The target was thiamine-monophosphate kinase from Clavibacter.

Target sequence: MAVVTTPGTASTADPSDGGADGGDADAATLGSAGELATLARIVARLPDADSADVGPGDDCAVVRAPDGRFVITTDMMIEGPDFRLAWSTPHDLGRRAATSNLADVAAMGARPTALLVAIAAPAGTRVADLEALADGLREGCILQAPGCGVVGGDLSVSDALVITVTATGDLEGRDPVLRGAPAPAT

Starting binder sequence: SKYERALRKLERIKKELEPYKHDPELKYLYKAVDRAIKTAKKNPDPEFAEWILNIIEDLVELYLKIR

A model of the two together, with the target as the first chain:
Amino acid sequence: MAVVTTPGTASTADPSDGGADGGDADAATLGSAGELATLARIVARLPDADSADVGPGDDCAVVRAPDGRFVITTDMMIEGPDFRLAWSTPHDLGRRAATSNLADVAAMGARPTALLVAIAAPAGTRVADLEALADGLREGCILQAPGCGVVGGDLSVSDALVITVTATGDLEGRDPVLRGAPAPAT
Amino acid sequence: SKYERALRKLERIKKELEPYKHDPELKYLYKAVDRAIKTAKKNPDPEFAEWILNIIEDLVELYLKIR
């Protein structure tokens, strides 16, 4: 697998203290731990989707569409325009990212079935913060949409924290609820 | 019923949000609440309609929490 390496994040061991190093695991960053290891830690915290015949870990997921169709939506949250870490914890952001997408699916008249989660983050982002974000995503799914889960995702290094969630849902035979005015009776 | 209580709560929240429906951050919450109420009223299954409203209640709590 080709890994995008971020120059300048080479680990510099602090020689000053050899104490208990539980803090070193908590101090790991996306750049120092690498994208693959970090993604594995994130995925380990995310709920499985009951609708998935194939979940995360392959090139693609396989999600069932019981009534022959599904609703789909995506939303992007960008640090700066959409949120500020000075004002929101990573856990809060995970809850918002999940719940916002679940709400979009619900507004169409569907029950959420699966999420894809793509995260871009600065190399200096702590892995513990990304794990907290994953905990928030999990909590949103468990509390509001049990059986909905994350079926895949991606993690990349960037200059800003960006969280994109794509969600699917099952109409269960219902007509979708549309924003527009209904067609005139004829 | 639980549906009727949730609906009344969200109608109150919608009314409280109405002065902010053009606010850069709160306009999206206003729209989500308004849309969820409309979708719930159109749904003949009361349990599913209640669930729609519960998700929106959670979203409202998440938006209005200040770290």

All structures, and every gain, loss or neutral effect reported here, were computed rather than measured.

Under p.Phe48Tyr+p.Ile55Val+p.Arg67Gly, the first step, the binder's predicted affinity moved downward. The variant could not be placed reliably on the target. In the starting baseline, Phe48 of the binder's third helix lay against target Gly109, Ala110, Arg111 and Arg174, and Ile55 against target Leu102, Ala103 and Gln144, while the terminal Arg67 made no lasting contact. An added hydroxyl at 48 or a shorter side chain at 55 may have spoiled this packing.

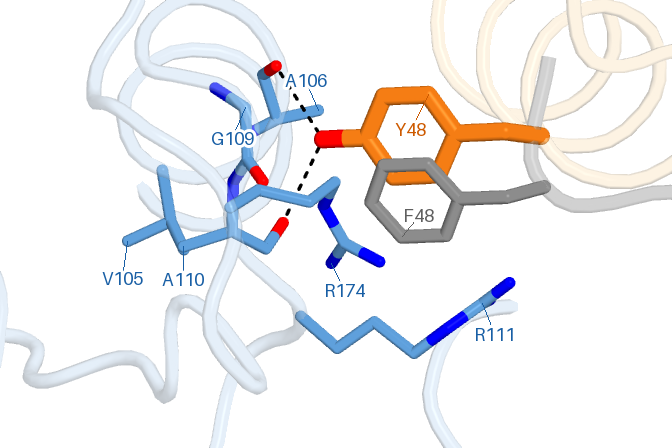
The p.Phe48Tyr site near target Gly109, Ala110, Arg111 and Arg174, with the old side chain gray, the new one orange and target residues blue. Dashes in these pictures mark polar contacts in a single prediction; a bond that most other predictions lack is treated as absent in the text.

The binder bearing p.Arg35Trp+p.Asp58His fell far short of the baseline in predicted binding. Its position on the target was uncertain. Arg35, on the second helix, had touched target Ala107 and Arg179 and hydrogen-bonded to the backbone of target Val177. Asp58, on the third, had formed a salt bridge with target Arg95. Histidine lacks that negative charge and tryptophan lacks arginine's flexibility, so either mutation could have been responsible.

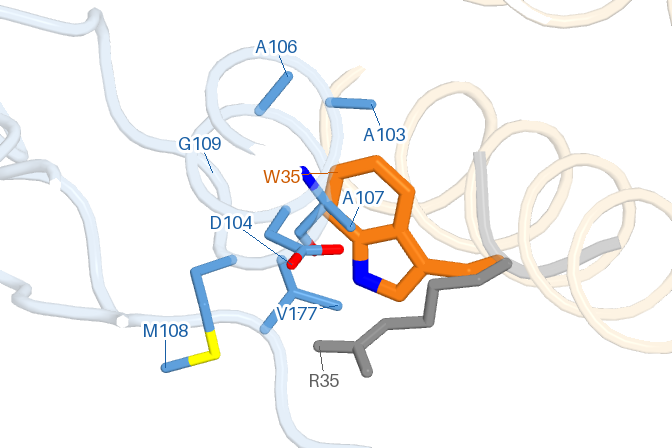
The p.Arg35Trp site near target Ala107, Met108 and Val177, with the variant laid onto the earlier design's pose.

With p.Arg35Ile+p.Thr39Leu+p.Arg67Ile, modelled binding deteriorated sharply. No dependable complex emerged. Thr39, a turn beyond Arg35, had hydrogen-bonded to the backbone of target Ala107 and rested against target Val177. Neither new side chain on the second helix could donate a hydrogen bond, which probably mattered more than removing the like charges of binder Arg35 and target Arg179 from each other's vicinity.

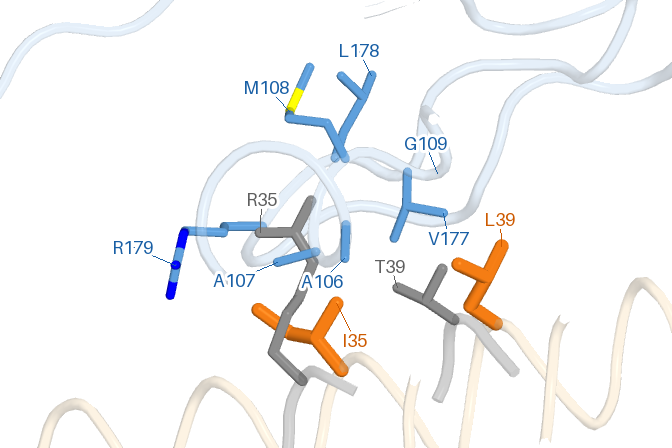
The p.Thr39Leu and p.Arg35Ile sites near target Ala107, Val177 and Arg179.

Under p.Thr39Ile+p.Phe48Tyr+p.Arg67Ser, predicted affinity dropped steeply. The binding mode was again unresolved. Isoleucine kept threonine's branched shape but lacked a hydroxyl for the target backbone. Tyr48 had also appeared in the first step, so it remained a suspect alongside the loss of polarity at 39.

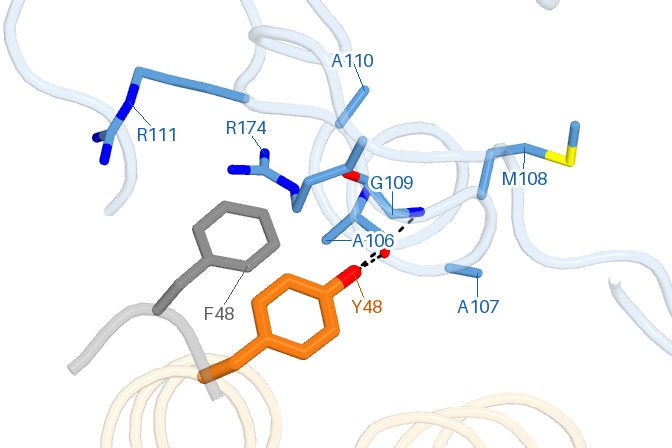
The p.Phe48Tyr site near target Gly109, Ala110, Arg111 and Arg174.

The binder bearing p.Glu25Asn+p.Thr39Ser+p.Arg67His was predicted to perform like the baseline. Ser39 still touched target Ala107 and Val177, and its hydrogen bond shifted to the backbone of target Ala106. Binder positions 25 and 67 had no stable contact before or after. Set against leucine and isoleucine, serine suggested that position 39 needed a small hydroxyl-bearing side chain. The starting design remained the baseline.

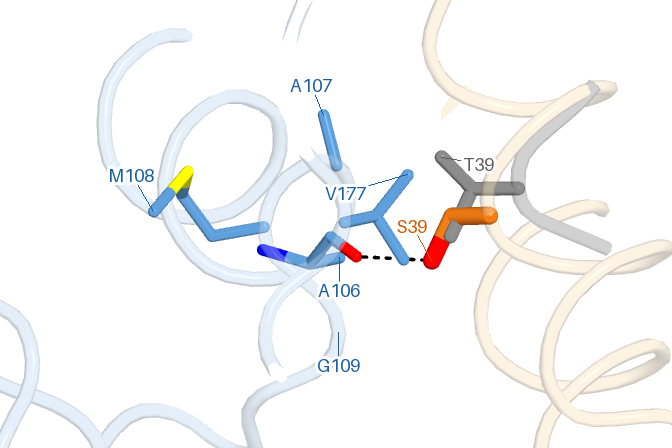
The p.Thr39Ser site near target Ala106, Ala107 and Val177.

With p.Arg35Thr+p.Tyr63Phe, computed binding deteriorated. The variant had no trustworthy placement. Tyr63, on the third helix, had only grazed target Arg96, making the better-connected position 35 the likelier cause. Threonine is polar but probably too short to span the target surface from Ala107 to Val177 as arginine had.

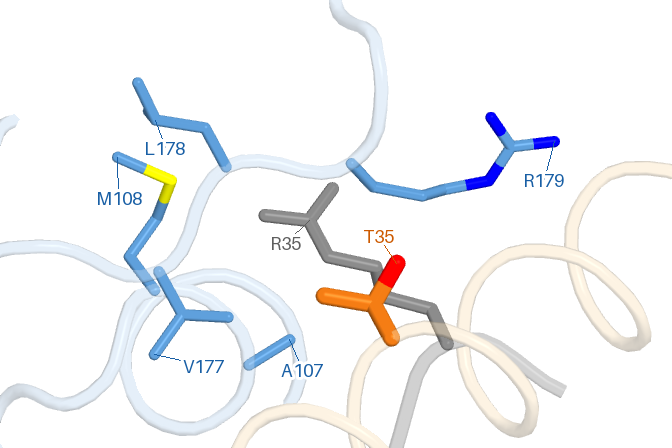
The p.Arg35Thr site near target Ala107, Val177 and Arg179.

Under p.Asn43Gln+p.Ile55His, the expected affinity moved far downward. The complex could not be modelled with confidence. Asn43, in the loop between the second and third helices, had made only marginal contact with target Arg174. The more disruptive mutation was probably His55, a polar ring where an aliphatic side chain had met target Leu102 and Ala103.

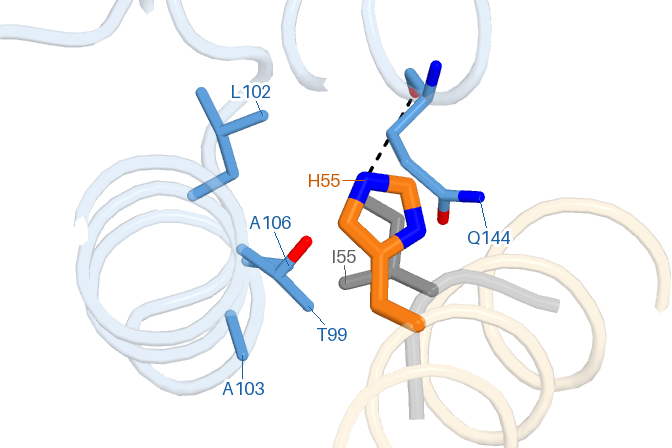
The p.Ile55His site near target Leu102, Ala103 and Gln144.

The binder bearing p.Ile55Thr+p.Leu62Ser+p.Arg67Ala underperformed the baseline in predicted binding. It too lacked a reliable pose. Leu62 had lain against target Arg95, Arg96 and Thr99, two turns along the third helix from Ile55. Small polar residues at both binder positions presumably removed much of that helix's hydrophobic contact surface.

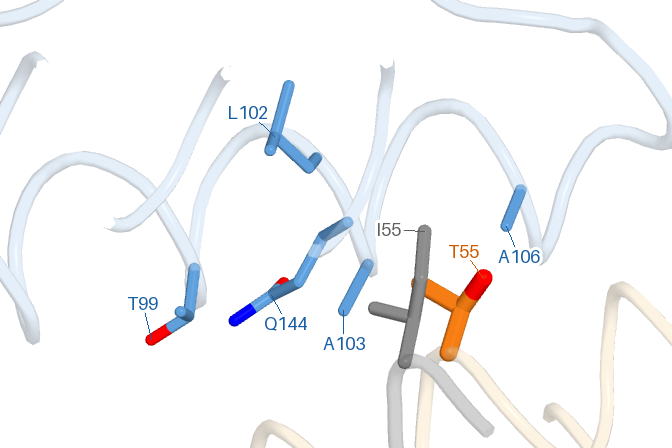
The p.Ile55Thr site near target Leu102, Ala103 and Gln144.

With p.Ala32Thr+p.Trp51Tyr, predicted binding improved greatly. Ala32, on the second helix, had made no lasting contact, whereas Thr32 touched target Ala103 and hydrogen-bonded to target Asp104. On the third helix, Trp51 had met target Ala106, Pro112 and the backbone of Gln144; Tyr51 instead lay against target Arg111 and Pro112. Binder Glu25 gained a salt bridge with target Arg96, and binder Arg35 exchanged its backbone hydrogen bond for packing against target Met108 and Val177. A new polar anchor and a smaller aromatic ring were both plausible contributors. This variant became the baseline.

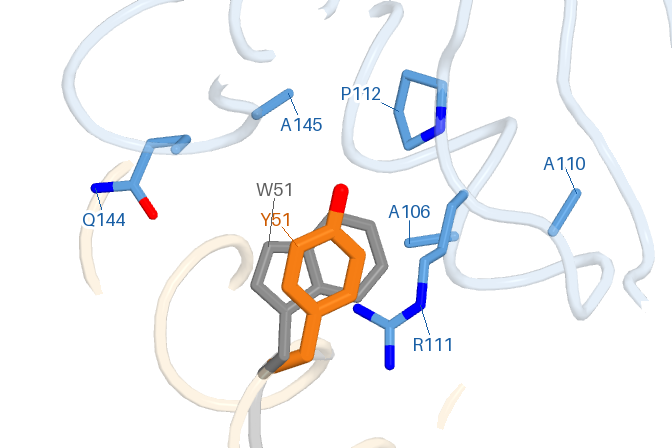
The p.Trp51Tyr site near target Ala106, Arg111, Pro112 and Gln144.

Under p.Ile52Leu+p.Asn54Ser+p.Tyr63Glu, predicted affinity moved upward. Along the third helix, Leu52 kept isoleucine's contact with target Ala106, Ser54 turned a glancing contact with target Gln144 into a hydrogen bond, and Glu63 formed a salt bridge with target Arg96, which binder Glu25 no longer engaged. Binder Asn43 and Tyr51 gained hydrogen bonds to the backbones of target Asp175 and Gln144, respectively. Better polar pairing probably helped, although no mutation was tested alone. All three were carried forward in the new baseline.

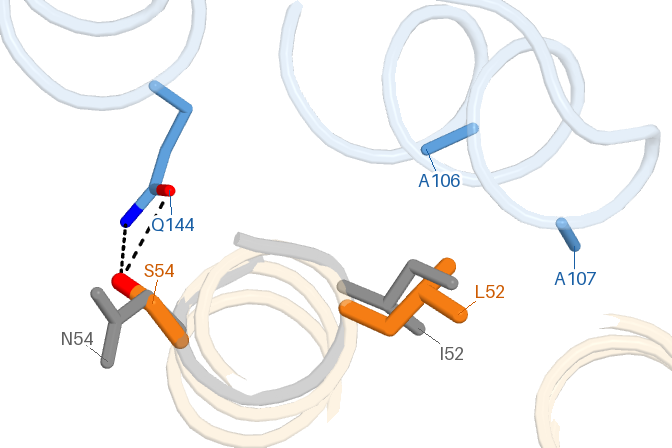
The p.Ile52Leu and p.Asn54Ser sites near target Ala106, Ala107 and Gln144.

The binder bearing p.Lys9Glu+p.Lys41Arg+p.Leu64Phe matched the baseline in modelled binding. Binder positions 9 and 64 stayed clear of the target. Arg41, at the end of the second helix, lost lysine's contact with target Pro184, while binder Lys65 gained a salt bridge with target Asp92. These changes appeared to be peripheral or to offset each other, and the mutations were not retained.

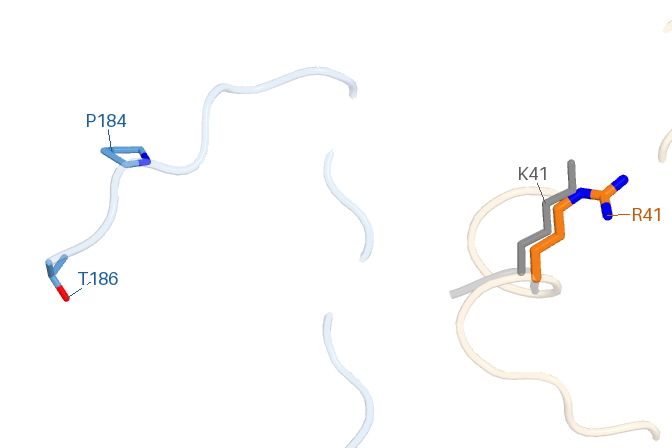
The p.Lys41Arg site near target Pro184 and Thr186.

With p.Thr32Asp+p.Glu47Arg+p.Leu52Ile, predicted binding deteriorated severely. Asp32 replaced the hydrogen bond to target Asp104 with a close approach of negative charges. Arg47 lost glutamate's faint contact with target Arg111, and Ile52 only brushed target Ala106. Because earlier baselines had accommodated Ile52, repulsion at position 32 was the most evident explanation, though it was not isolated.

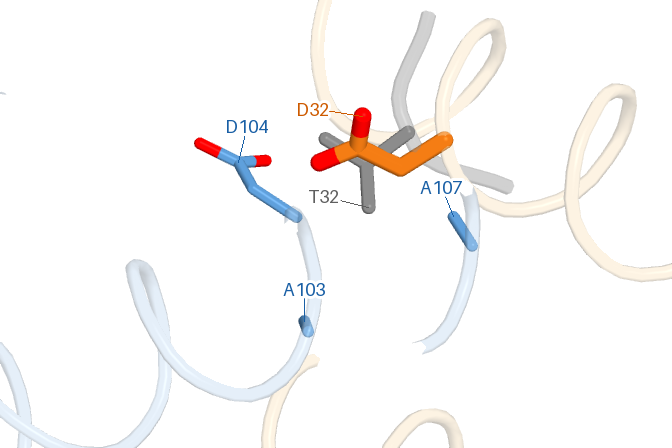
The p.Thr32Asp site near target Ala103, Asp104 and Ala107.

Under p.Ala36Ile+p.Leu62Gln, computed affinity fell a long way. Ile36, on the second helix, reached target Ala106 as well as the Ala107 that alanine had touched, but binder Thr32 and Arg35 lost their packing on target Ala103 and Val177, respectively. The larger side chain may have wedged the helices of binder and target apart. Meanwhile, the polar Gln62 met target Arg95 and Arg96 without leucine's contact with target Thr99.

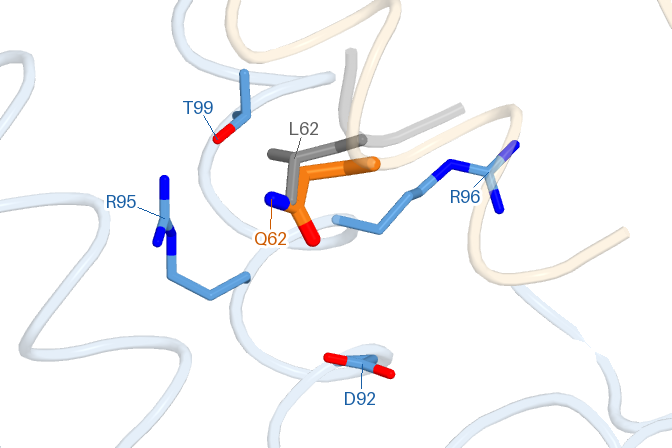
The p.Leu62Gln site near target Arg95, Arg96 and Thr99.

The binder bearing p.Leu52Ala+p.Glu63Gly was predicted to underperform the baseline by a wide margin. Ala52 still touched target Ala106, but Gly63 gave up the salt bridge with target Arg96. The binder shifted, and its Arg35 left target Ala107 and Met108 to pair with target Asp104. Reduced bulk at 52, the lost charge at 63 and glycine's tendency to loosen helices could each have contributed.

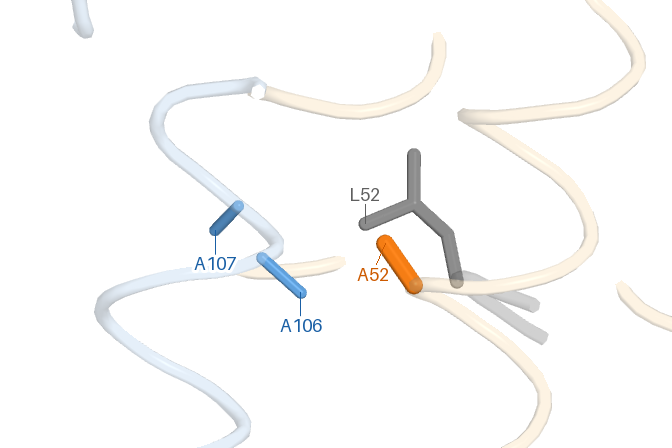
The p.Leu52Ala site near target Ala106 and Ala107.

With p.Tyr51Ser+p.Ser54Asn, modelled binding deteriorated. Tyr51 had covered target Ala106, Pro112 and Gln144 and hydrogen-bonded to the backbone of the last. Ser51 and Asn54 merely skimmed target Gln144, so the hydrogen bonds from both positions disappeared. Serine's hydroxyl apparently could not substitute for one carried on an aromatic ring, although the reversion at 54 may have shared the cost.

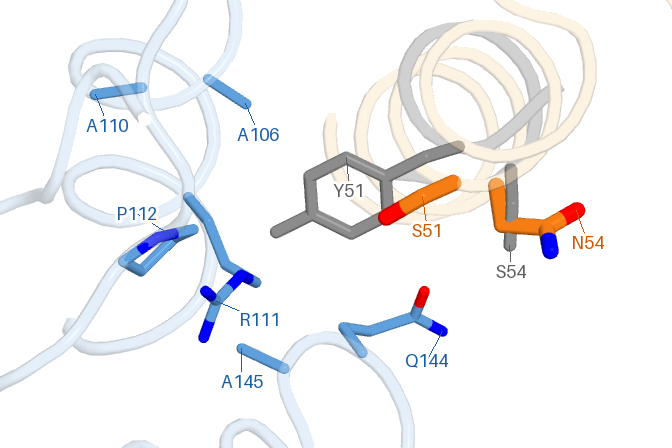
The p.Tyr51Ser and p.Ser54Asn sites near target Ala106, Pro112 and Gln144.

Under p.Lys41Arg+p.Ile66Ala, predicted affinity hardly moved. Arg41 touched target Thr186 in place of Pro184, and Ala66, near the binder's C-terminus, kept isoleucine's contact with target Arg96. Both positions seemed to be tolerant edges of the interface, consistent with the earlier neutral step containing Arg41. The baseline was unchanged.

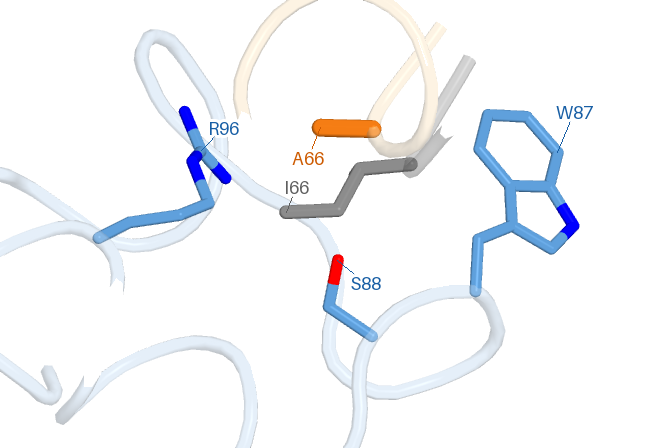
The p.Ile66Ala site near target Trp87, Ser88 and Arg96.

The binder bearing p.Tyr51Glu+p.Leu62Phe lagged far behind the baseline in predicted binding. Glu51 formed a salt bridge with target Arg111 but lost tyrosine's packing and backbone hydrogen bond, and binder Phe48 came away from target Ala106 and Ala110. Phe62 met target Asp92, Arg95 and Arg96 but, like glutamine, missed target Thr99. The new charge pair evidently did not compensate for the poorer fit at one or both positions.

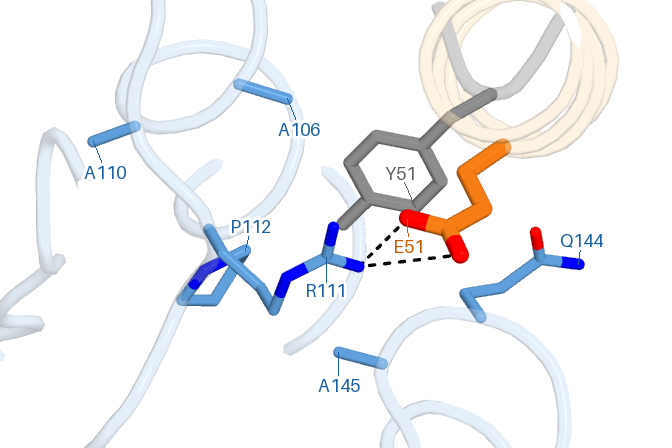
The p.Tyr51Glu site near target Arg111, Pro112 and Gln144.

With p.Glu25Lys+p.Ala36Arg, computed binding deteriorated drastically. No credible placement was obtained. Glu25, in a binder loop, had only grazed target Pro81, whereas Ala36 had sat directly against target Ala107. Arginine was probably too large for that space, in keeping with the result for isoleucine, though the charge reversal at 25 could not be excluded.

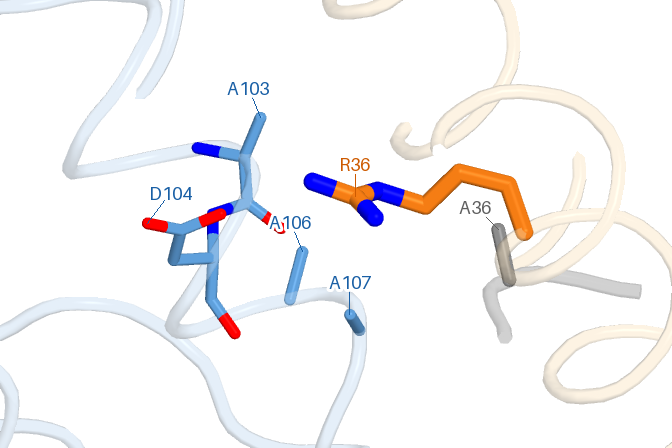
The p.Ala36Arg site near target Ala103, Asp104, Ala106 and Ala107.

The best design overall was the baseline from the tenth step, carrying p.Ala32Thr+p.Trp51Tyr+p.Ile52Leu+p.Asn54Ser+p.Tyr63Glu. It was predicted to bind far better than the starting design, with a confidently modelled interface.

Final binder sequence: SKYERALRKLERIKKELEPYKHDPELKYLYKTVDRAIKTAKKNPDPEFAEYLLSIIEDLVELELKIR

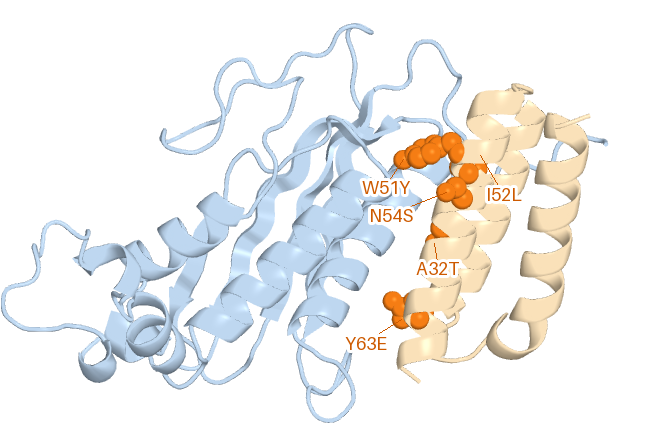
The whole final complex, with the target pale blue, the binder pale orange and side chains that differ from the start as orange spheres.

Although every step combined mutations, the predictions together favored a close fit along the target helix from Arg95 to Met108, bordered by matched polar contacts. On the binder's third helix, they favored Phe48 and Tyr51 as aromatic cover for the target surface from Ala106 to Pro112, and aliphatic Leu52, Ile55, Leu59 and Leu62 along the target helix. Binder Asp58 and Glu63 supplied negative charges for target Arg95 and Arg96, and binder Ser54 a hydroxyl for target Gln144. On the second helix, the preferred residues were an uncharged hydrogen-bond donor at 32 facing target Asp104, a long arginine at 35, a small alanine at 36, and threonine or serine at 39 for the target backbone.

The predictions disfavored variants with an acid at binder position 32, a replacement for Arg35, bulk at 36, a larger nonpolar residue at 39, tyrosine at 48, no aromatic ring at 51, smaller or polar residues at 55 and 62, or a ring at 62. Losing the acid at 58 or 63 also accompanied large predicted declines. The substitutions tried at binder positions 9, 41, 64 and 66 left predicted binding about the same.